# Fitting a minibinder to a Gfo/Idh/MocA oxidoreductase

The surface covered by this binder has two parts: a stretch of strands and loops where hydrophobic side chains lie among charged ones, and a neighboring pocket lined with histidines and basic residues. It belongs to a Gfo/Idh/MocA family oxidoreductase from Verrucomicrobiaceae.

The target sequence, possibly one domain of the protein: MTRRTFHTLALSSAATSLLPAAAPSSSGNTKSKIKIGQIGTKHGHAAGQLETLRQCSDFEVVGIVEPDPQQQQAVKNQPAYAGLPWLTEEQLLNTPGLQAVCIETDVANLLTHAERAASAGLHLHIDKPAGSDLAKFKSLLDTCTANQRLVKLGYMFRYNPAFELMLQAIREGWLGEVFSIHTEMSKQLSPTERNLMLPYPGGSMFELGCHLIDSVVHILGAPEKVTPFIRKNPTDGFAENMLAVLDYPKATVSVRSAMIEVQGGARRQFTVCGDQGSFEIFPLEHPVARLMLDQPRGPYKKGVNALTFEKTPRYAADWTDFAKAIRGETAWEFTPDHDYTVQKTVLQASGLM

The starting 83-residue minibinder: NAYIERLEDYLEELENKDDIDDEERDEQMEQLVNAHQKALENMEEDDDDDDDGDDVTEEDLKEMREEIKKARKALKKRKKKRQ

In silico complex, binder last:
């Protein structure tokens, strides 16, 4: 079978999905909205996720919960929250017809609220990283699986158009045998941002490197060995300069993240090297990419192909895809096994396992 | 700024490449400049302040605009000289 066909007919893993493929219900009210509430406002993604949800025609946002009264007062006038009822968690979870929750608390409390929502039989969005308690995360995933409910994590590159094309290039075999992946995701923290992160032990690898690890695991699966290299600030102990090496049978992967890096945001990059081609993404969020080939592949020529991408909203595509999966129209690509593997790898890379 | 430095590095690689002709070199340089122009346009339209974001500043955008203009002007000169 040719690897060049857009229609490989091989559904990714969708044909083996736990959910029915894409068939709407016979009662398919064409505009039936999924009722969802948000729990938390402390996560850095909280306002952006909610703004996206409120603009998404697939969802009806029924209210918002903030467990910390001081935090609620601090954010209540922000545009993202305007016009929504503030609920207690009990009020939200007892809302008739509620199908999902978006959990945007501080990272230390993500899993606690996720467990309550999972026990209530709800679909979950949980932002990243998925806490530091791997056993608790596994139990959460098992509860959602037993209830036939989906879990969506807030990893930002899952629907990035350069990452999607890179995955296609790999799946089509255009790069040959992947033997190396090199990744970097850094920033320079302000003193205020640093103080917010000090209580959480995983450092820059846990907070930013997790995005890279989600993509590496999506490409290569579970590593055989993870070797962290951690440099902590000698005054406050924050793990601010980190590298992890992930070993695979036929590849070596580097994941680098620092939070003291001048122009760190502009230096973010992701490169996959195979023995027949390479795919380089630099910068990541508004991507520029190069596909380098030893022979023509698909619409691309031998040599260097510079790639242009259309603007995409940060969160919209993953919420749209999640809605389709909740409705049984598509299989959810990011399985519990994938999410568990990512979280385990993040903890290993962060020196927390 | 590191956004500009990457474009400059790629263009320098193409300038020094021995296994393509001048027309192919110019085409690949144009593709690179167009890709960076598109990324700049997307950055200008996406004012995102999330804590995981890359913190693009207005000064960064101004520098990128100027360097992309400079690169296009140089590429037009190369095409005129050849044709």
């Amino acid at each position: 079978m040719t690897r060049r066909t857009f229609h490989t007919l091989a559904l990714s893993s969708a044909a083996t999905s736990l959910l029915p493929a894409a068939a709407p219900s016979s009662s398919g009210n064409t505009k039936s909205k999924i009722k969802i509430g948000q729990i938390g406002t402390k996560h850095g993604h909280a306002a952006g996720q909610l703004e996206t949800l409120r603009q998404c025609s697939d969802f009806e946002v029924v209210g918002i919960v903030e467990p910390d009264p001081q935090q609620q007062q601090a954010v209540k006038n922000q545009p993202a929250y305007a016009g929504l009822p503030w609920l207690t968690e009990e009020q939200l979870l007892n809302t008739p017809g509620l199908q999902a929750v978006c959990i945007e608390t501080d990272v230390a409390n993500l899993l606690t609220h996720a467990e309550r929502a999972a026990s209530a039989g709800l679909h979950l969005h949980i932002d990243k990283p998925a806490g530091s308690d791997l056993a608790k995360f596994k139990s959460l995933l098992d509860t959602c699986t037993a209830n036939q409910r989906l879990v969506k994590l807030g990893y930002m590159f899952r629907y990035n158009p350069a990452f999607e094309l890179m995955l296609q290039a790999i799946r089509e075999g255009w790069l040959g045998e992947v033997f190396s992946i090199h990744t970097e995701m850094s920033k320079q923290l302000s003193p205020t941002e640093r103080n917010l992160m000090l209580p959480y032990p995983g450092g820059s690898m846990f907070e930013l490197g997790c995005h890279l690890i989600d993509s590496v695991v999506h490409i290569l699966g579970a590593p055989e060995k993870v070797t962290p290299f951690i440099r902590k600030n000698p005054t406050d102990g924050f793990a601010e300069n980190m590298l992890a090496v992930l070993d695979y049978p036929k590849a070596t992967v580097s994941v680098r993240s620092a939070m003291i890096e001048v122009q760190g945001g502009a230096r973010r990059q992701f490169t996959v090297c195979g023995d027949q081609g390479s795919f380089e993404i630099f910068p990541l969020e508004h991507p520029v990419a190069r596909l380098m080939l030893d022979q023509p592949r698909g619409p691309y020529k031998k040599g260097v192909n510079a790639l242009t991408f259309e603007k995409t909203p940060r969160y919209a595509a993953d919420w749209t895809d999640f809605a389709k999966a909740i409705r049984g129209e598509t299989a959810w690509e990011f399985t519990p096994d994938h999410d568990y593997t990512v979280q385990k790898t993040v903890l290993q890379a962060s020196g927390l396992m | 700024n590191a956004y500009i430095e990457r474009l400059e590095d790629y263009l320098e690689e193409l300038e020094n490449k021995d296994d393509i002709d001048d027309e192919e070199r110019d085409e690949q340089m144009e593709q690179l400049v167009n890709a960076h122009q598109k990324a700049l346009e997307n950055m200008e339209e996406d004012d995102d302040d999330d804590d995981d974001g890359d913190d693009v500043t207005e000064e960064d955008l101004k520098e990128m605009r100027e360097e992309i203009k400079k690169a296009r002007k140089a590429l037009k000169k190369r095409k005129k000289k050849r044709q």

The binder's first two helices lie against the strands, and an acidic loop reaches into the pocket. A script chooses the mutations, and each variant is compared with the template, the best design so far. All structures and binding effects here are computed rather than measured, so they may be mistaken.

## The helices against the strands

With R6I, Y10Q and D54E, the binder is expected to bind more tightly. Binder Arg6 gives up a salt bridge to target Glu280, while Ile6 keeps the contact with Phe282 and adds Pro283, a suitable setting for a hydrophobic side chain. Binder Tyr10 hydrogen-bonds to target Glu280, whereas Gln10 bonds to the backbone of Phe282. Binder Glu54 keeps the aspartate's contacts with target Gly265 and Glu285. The helix changes seem the likelier source of the gain, though none is tested alone. This variant becomes the template.

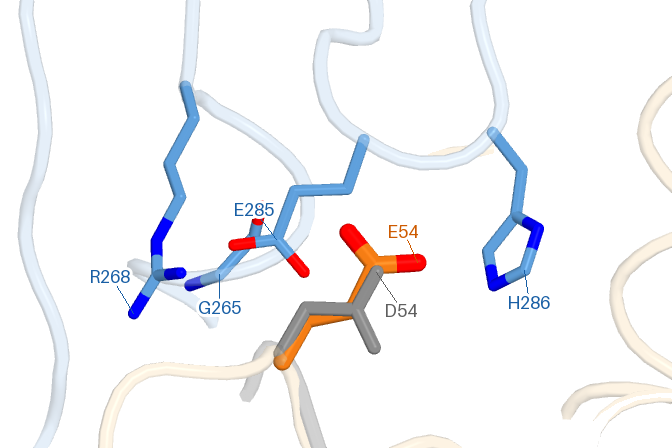
D54E beside target Gly265, Arg268, Glu285 and His286, with the old side chain gray, the new one orange and target residues blue. In every panel, a dashed line is a polar contact in that particular model; only those that persist from model to model count as bonds in the text.

Adding L32T and D60Q makes the binder stickier toward the target in the prediction. Binder Leu32 rests against target Ala306, which the smaller Thr32 only brushes, and neighboring binder Gln31 gains a hydrogen bond to that alanine's backbone. Perhaps losing bulk lets the helix settle against the strand. On the third helix, binder Gln60 grazes target Gln263, where aspartate has no lasting contact. Both mutations join the template.

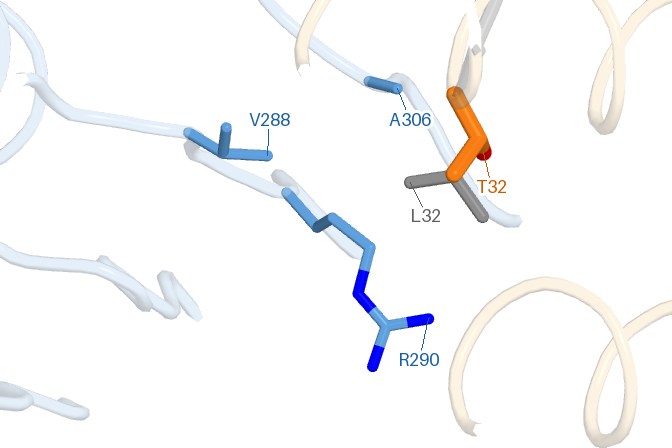
L32T with target Val288, Arg290 and Ala306.

## The acidic loop and its flanking helix

The predicted verdict on D21T, A39M and D51E is that binding holds steady. Binder position 21 stays clear of the target, and Glu51 repeats the aspartate's contacts with target Gly44 and Lys187. Binder Met39 reaches target Pro283, His286 and Val288 more fully than alanine does, but binder Ala35 loses its contact with Val288, possibly offsetting that. The template stays.

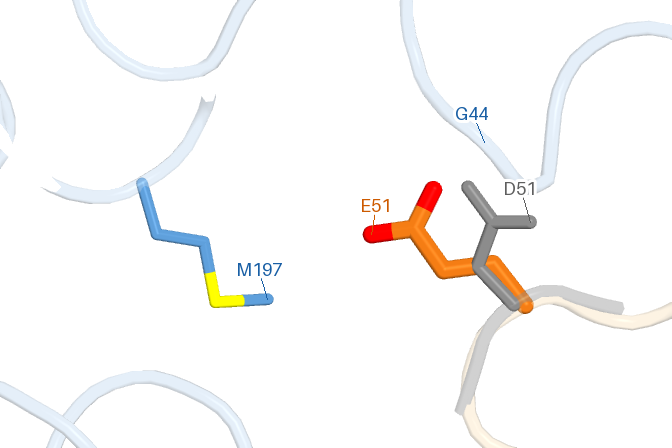
D51E near target Gly44 and Met197.

I6F, D50N and G53Y probably make a much worse binder. Binder Phe6 touches the same residues as isoleucine. Asn50 keeps the aspartate's hydrogen bonds to target His45 and Tyr315 but, being neutral, loses the salt bridge to Arg314. Binder Tyr53 puts a ring against target Met156, Glu285 and Arg314, where glycine takes almost no room, and binder Gln10 loses its backbone partner. Lost charge and crowding are both plausible causes, and the variant is dropped.

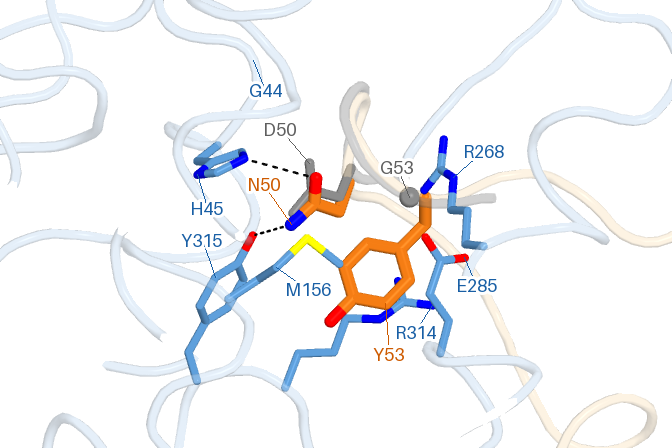
D50N and G53Y among target His45, Met156, Arg268, Glu285, Arg314 and Tyr315.

With Q31V, H36L and E54H, the binder is expected to bind far less tightly, and the model cannot place it reliably. In the template, binder Gln31 bonds to the backbone of target Ala306, His36 leans on Val288, and Glu54 bonds to Glu285's backbone and to His286. A valine side chain cannot make glutamine's hydrogen bond, but there are no trustworthy new contacts to check. The template stands.

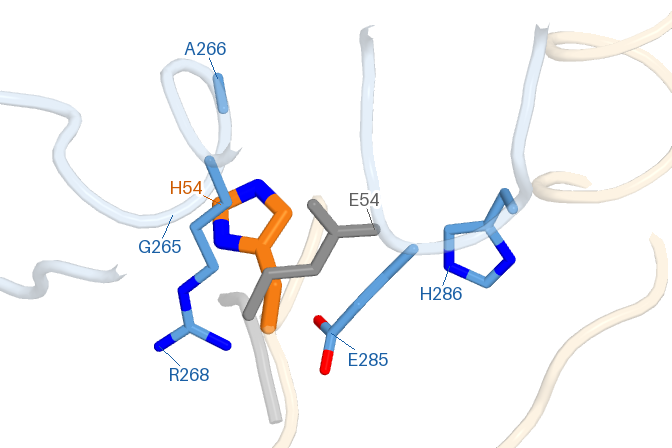
E54H with target Gly265, Ala266, Arg268, Glu285 and His286.

Pairing E45S with E54H leaves the modelled binder no more or less sticky. Binder Ser45 hydrogen-bonds to target Lys311, which the glutamate simply lies against. Binder His54 retains contact with target Gly265, shedding both its hydrogen bonds and the repulsion from Glu285. The variant is not kept, but since histidine is tolerated here, Q31V or H36L more likely explains the previous result.

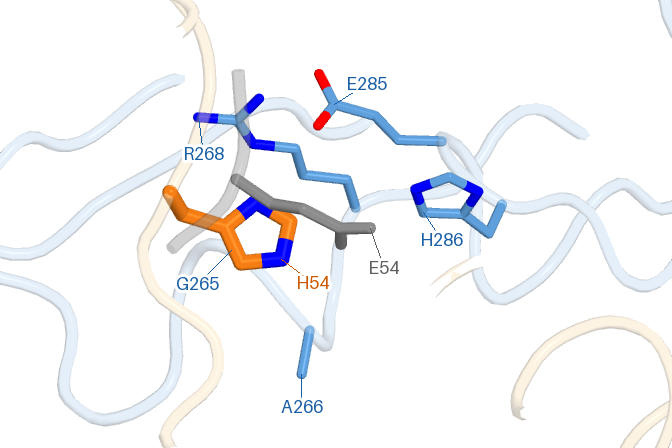
E54H, from the variant with E45S, near target Gly265, Arg268, Glu285 and His286.

## Along the helices

For D22E, N34D and K80A, the computed verdict is steady binding. Binder positions 22 and 80 make no sustained contact before or after, and position 34 only skims target Thr308 as either asparagine or aspartate. These side chains appear too peripheral to matter much, and the template is unchanged.

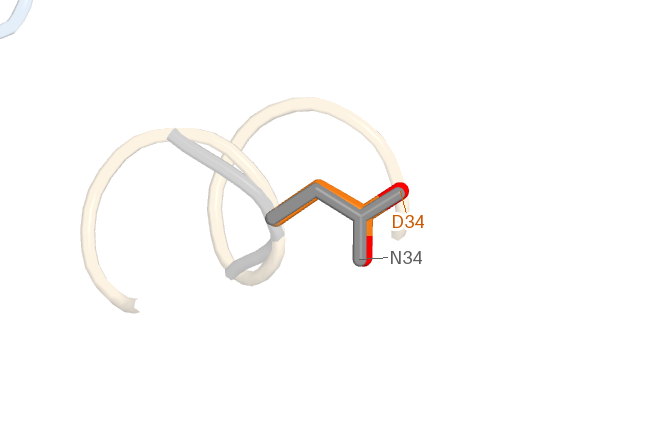
N34D, with no target residue near enough to draw.

E13H with Q28S is probably a neutral change. Binder position 13 trades a salt bridge with target Arg290 for a hydrogen bond. Binder Gln28 lies against target Val304, whereas Ser28 bonds to Lys301, which loses its salt bridge to binder Glu27. One set of polar contacts seems to substitute for another, and neither mutation is kept.

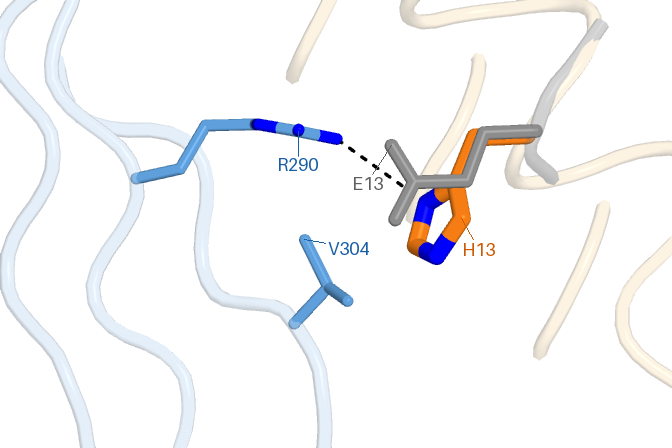
E13H beside target Arg290 and Val304.

With Q10L, Q31M and A39V, the binder is expected to bind much more weakly, and no dependable docked structure emerges. Hydrophobic side chains replace both binder glutamines that bond to target backbone, at Phe282 and Ala306. Binder position 39, close to target His286 and Val288, tolerates methionine, though branched valine may fit a helix less well. Both variants that replace Gln31 lose their placement, which implicates that residue without isolating it. The template stays.

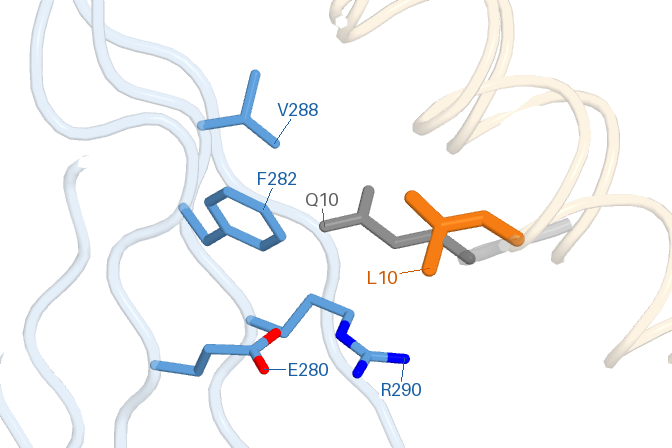
Q10L with target Glu280, Phe282, Val288 and Arg290.

## The pocket and its rim

E45A and D51A render the binder about as sticky as before in the model. Binder Ala45 still touches target Lys311. Ala51 loses contact with target Gly44 but keeps the hydrogen bond to Lys187, which uses the binder's backbone. Neither acidic side chain appears necessary, although removing them earns no place in the template.

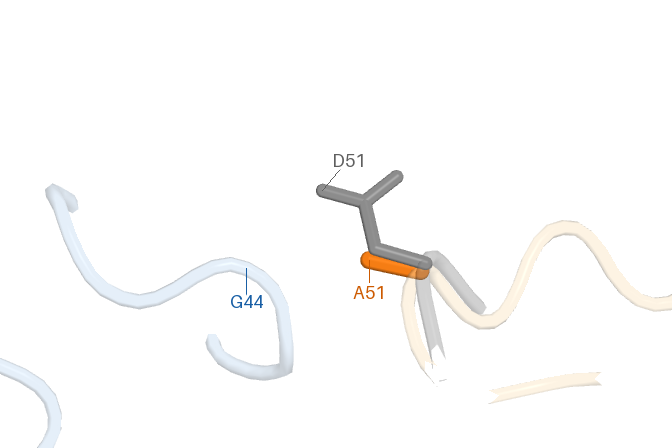
D51A next to target Gly44.

The predicted verdict on E5K, E24Y and D52N is that binding worsens. Binder position 5 stays out of contact, and Tyr24 gains a bond to target Val304's backbone, while binder Gln31 loses its bond to Ala306. The largest change is in the pocket. Binder Asp52 forms a salt bridge with target Lys128, hydrogen-bonds to His45, His211 and Arg268, and touches Leu208. Asn52 exchanges all of this for a backbone bond to Lys187. The shapes are similar, so the missing charge is the likely problem. The variant is discarded.

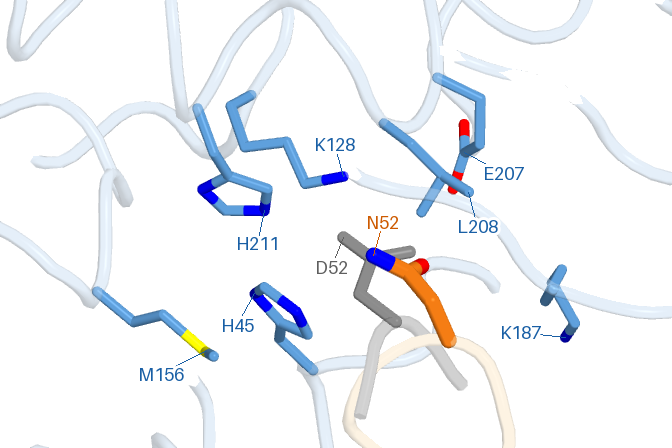
D52N among target His45, Lys128, Lys187, Leu208 and His211.

K38Y, M43N and D51K probably give a far weaker binder. Binder Lys38 lies along target Thr308, Phe309 and Glu310 and forms a salt bridge with the last, whereas Tyr38 touches only Thr308. Binder Asn43 keeps methionine's contact with target His286 and adds a hydrogen bond, but binder Asp46 loses its own bond to that histidine, and Asn42 its bond to Phe309. Binder Lys51 preserves the old contacts, though its positive charge may sit poorly near target Lys187. None is carried forward.

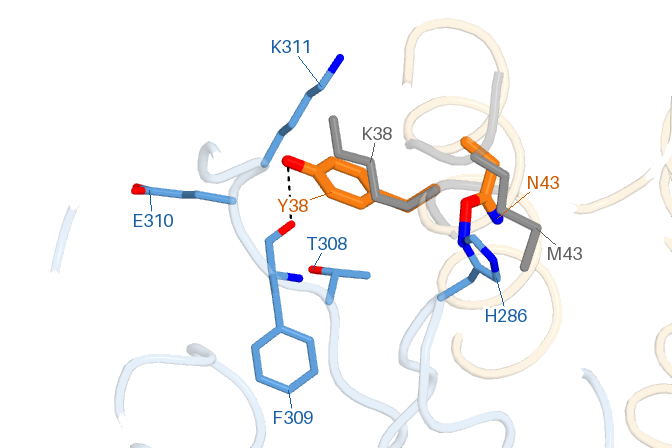
K38Y and M43N with target His286, Thr308, Phe309, Glu310 and Lys311.

With A35F, D46S and E54D, the binder is expected to bind far less tightly, and its position becomes uncertain. Binder Ala35 sits against target Val288, where phenylalanine may not fit, and Ser46 may be too short to keep the aspartate's bond to His286. Asp54 already docks beside target Glu285 in the starting design, making it the least likely cause. The template holds.

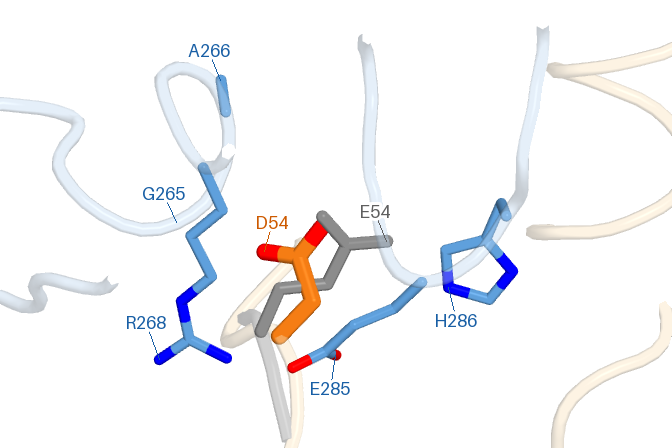
E54D near target Gly265, Ala266, Arg268, Glu285 and His286.

K38V, D46Y and D50M make the binder less sticky in the prediction. Binder Val38 keeps target Thr308 but loses Phe309 and the salt bridge to Glu310. Binder Tyr46 still touches target His286, with its hydrogen bond moving to Arg314. Binder Met50 lies against target Arg314 and Tyr315 without the aspartate's salt bridge or hydrogen bonds. Nonpolar contact seems a poor substitute for these charge pairs, and the variant is dropped.

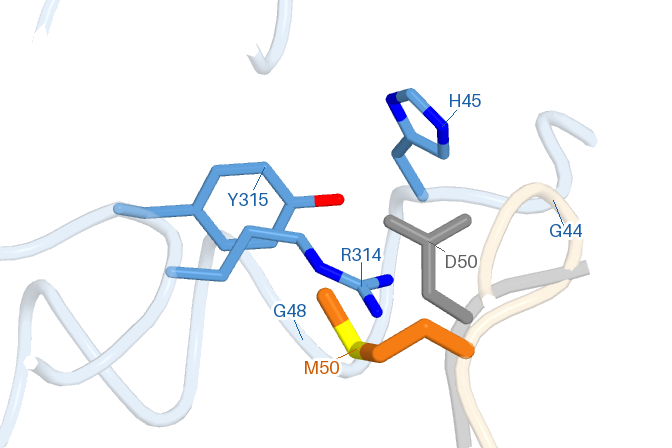
D50M with target Gly44, His45, Gly48, Arg314 and Tyr315.

## What this target wants

The best design carries R6I, Y10Q, L32T, D54E and D60Q. It is predicted to bind far better than the start, with a confidently modelled interface.

Its sequence: NAYIEILEDQLEELENKDDIDDEERDEQMEQTVNAHQKALENMEEDDDDDDDGEDVTEEQLKEMREEIKKARKALKKRKKKRQ

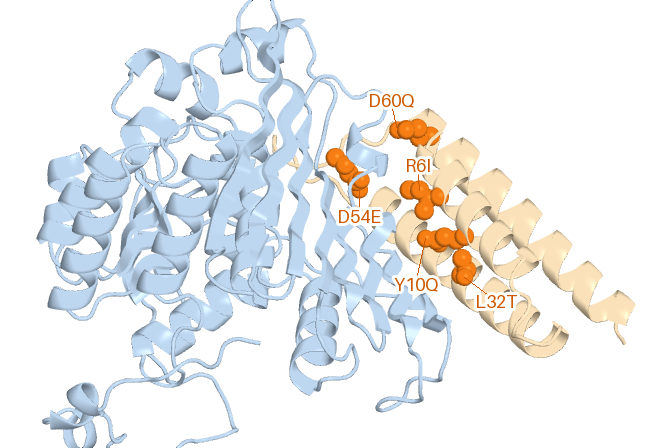
The final complex, with the target pale blue, the binder pale orange and side chains that differ from the start as orange spheres.

Because mutations come in groups, each preference is an inference. Along the helices, the predictions favor a hydrophobic isoleucine at binder position 6 against target Phe282 and Pro283, and glutamines at 10 and 31 that bond to target backbone. They also favor compact residues at 32 and 35, and a lysine at 38 to pair with target Glu310.

In the loop, the predictions favor binder Asp52 facing target Lys128 and the pocket histidines, Asp50 facing Arg314, and Asp46 beside His286. Binder positions 13, 28, 45 and 54 appear more forgiving, and 51 accepts glutamate or alanine. The changes to avoid are neutralizing Asp50 or Asp52, replacing Lys38 or the backbone-bonding glutamines with hydrophobic residues, and putting large rings at binder positions 35 or 53.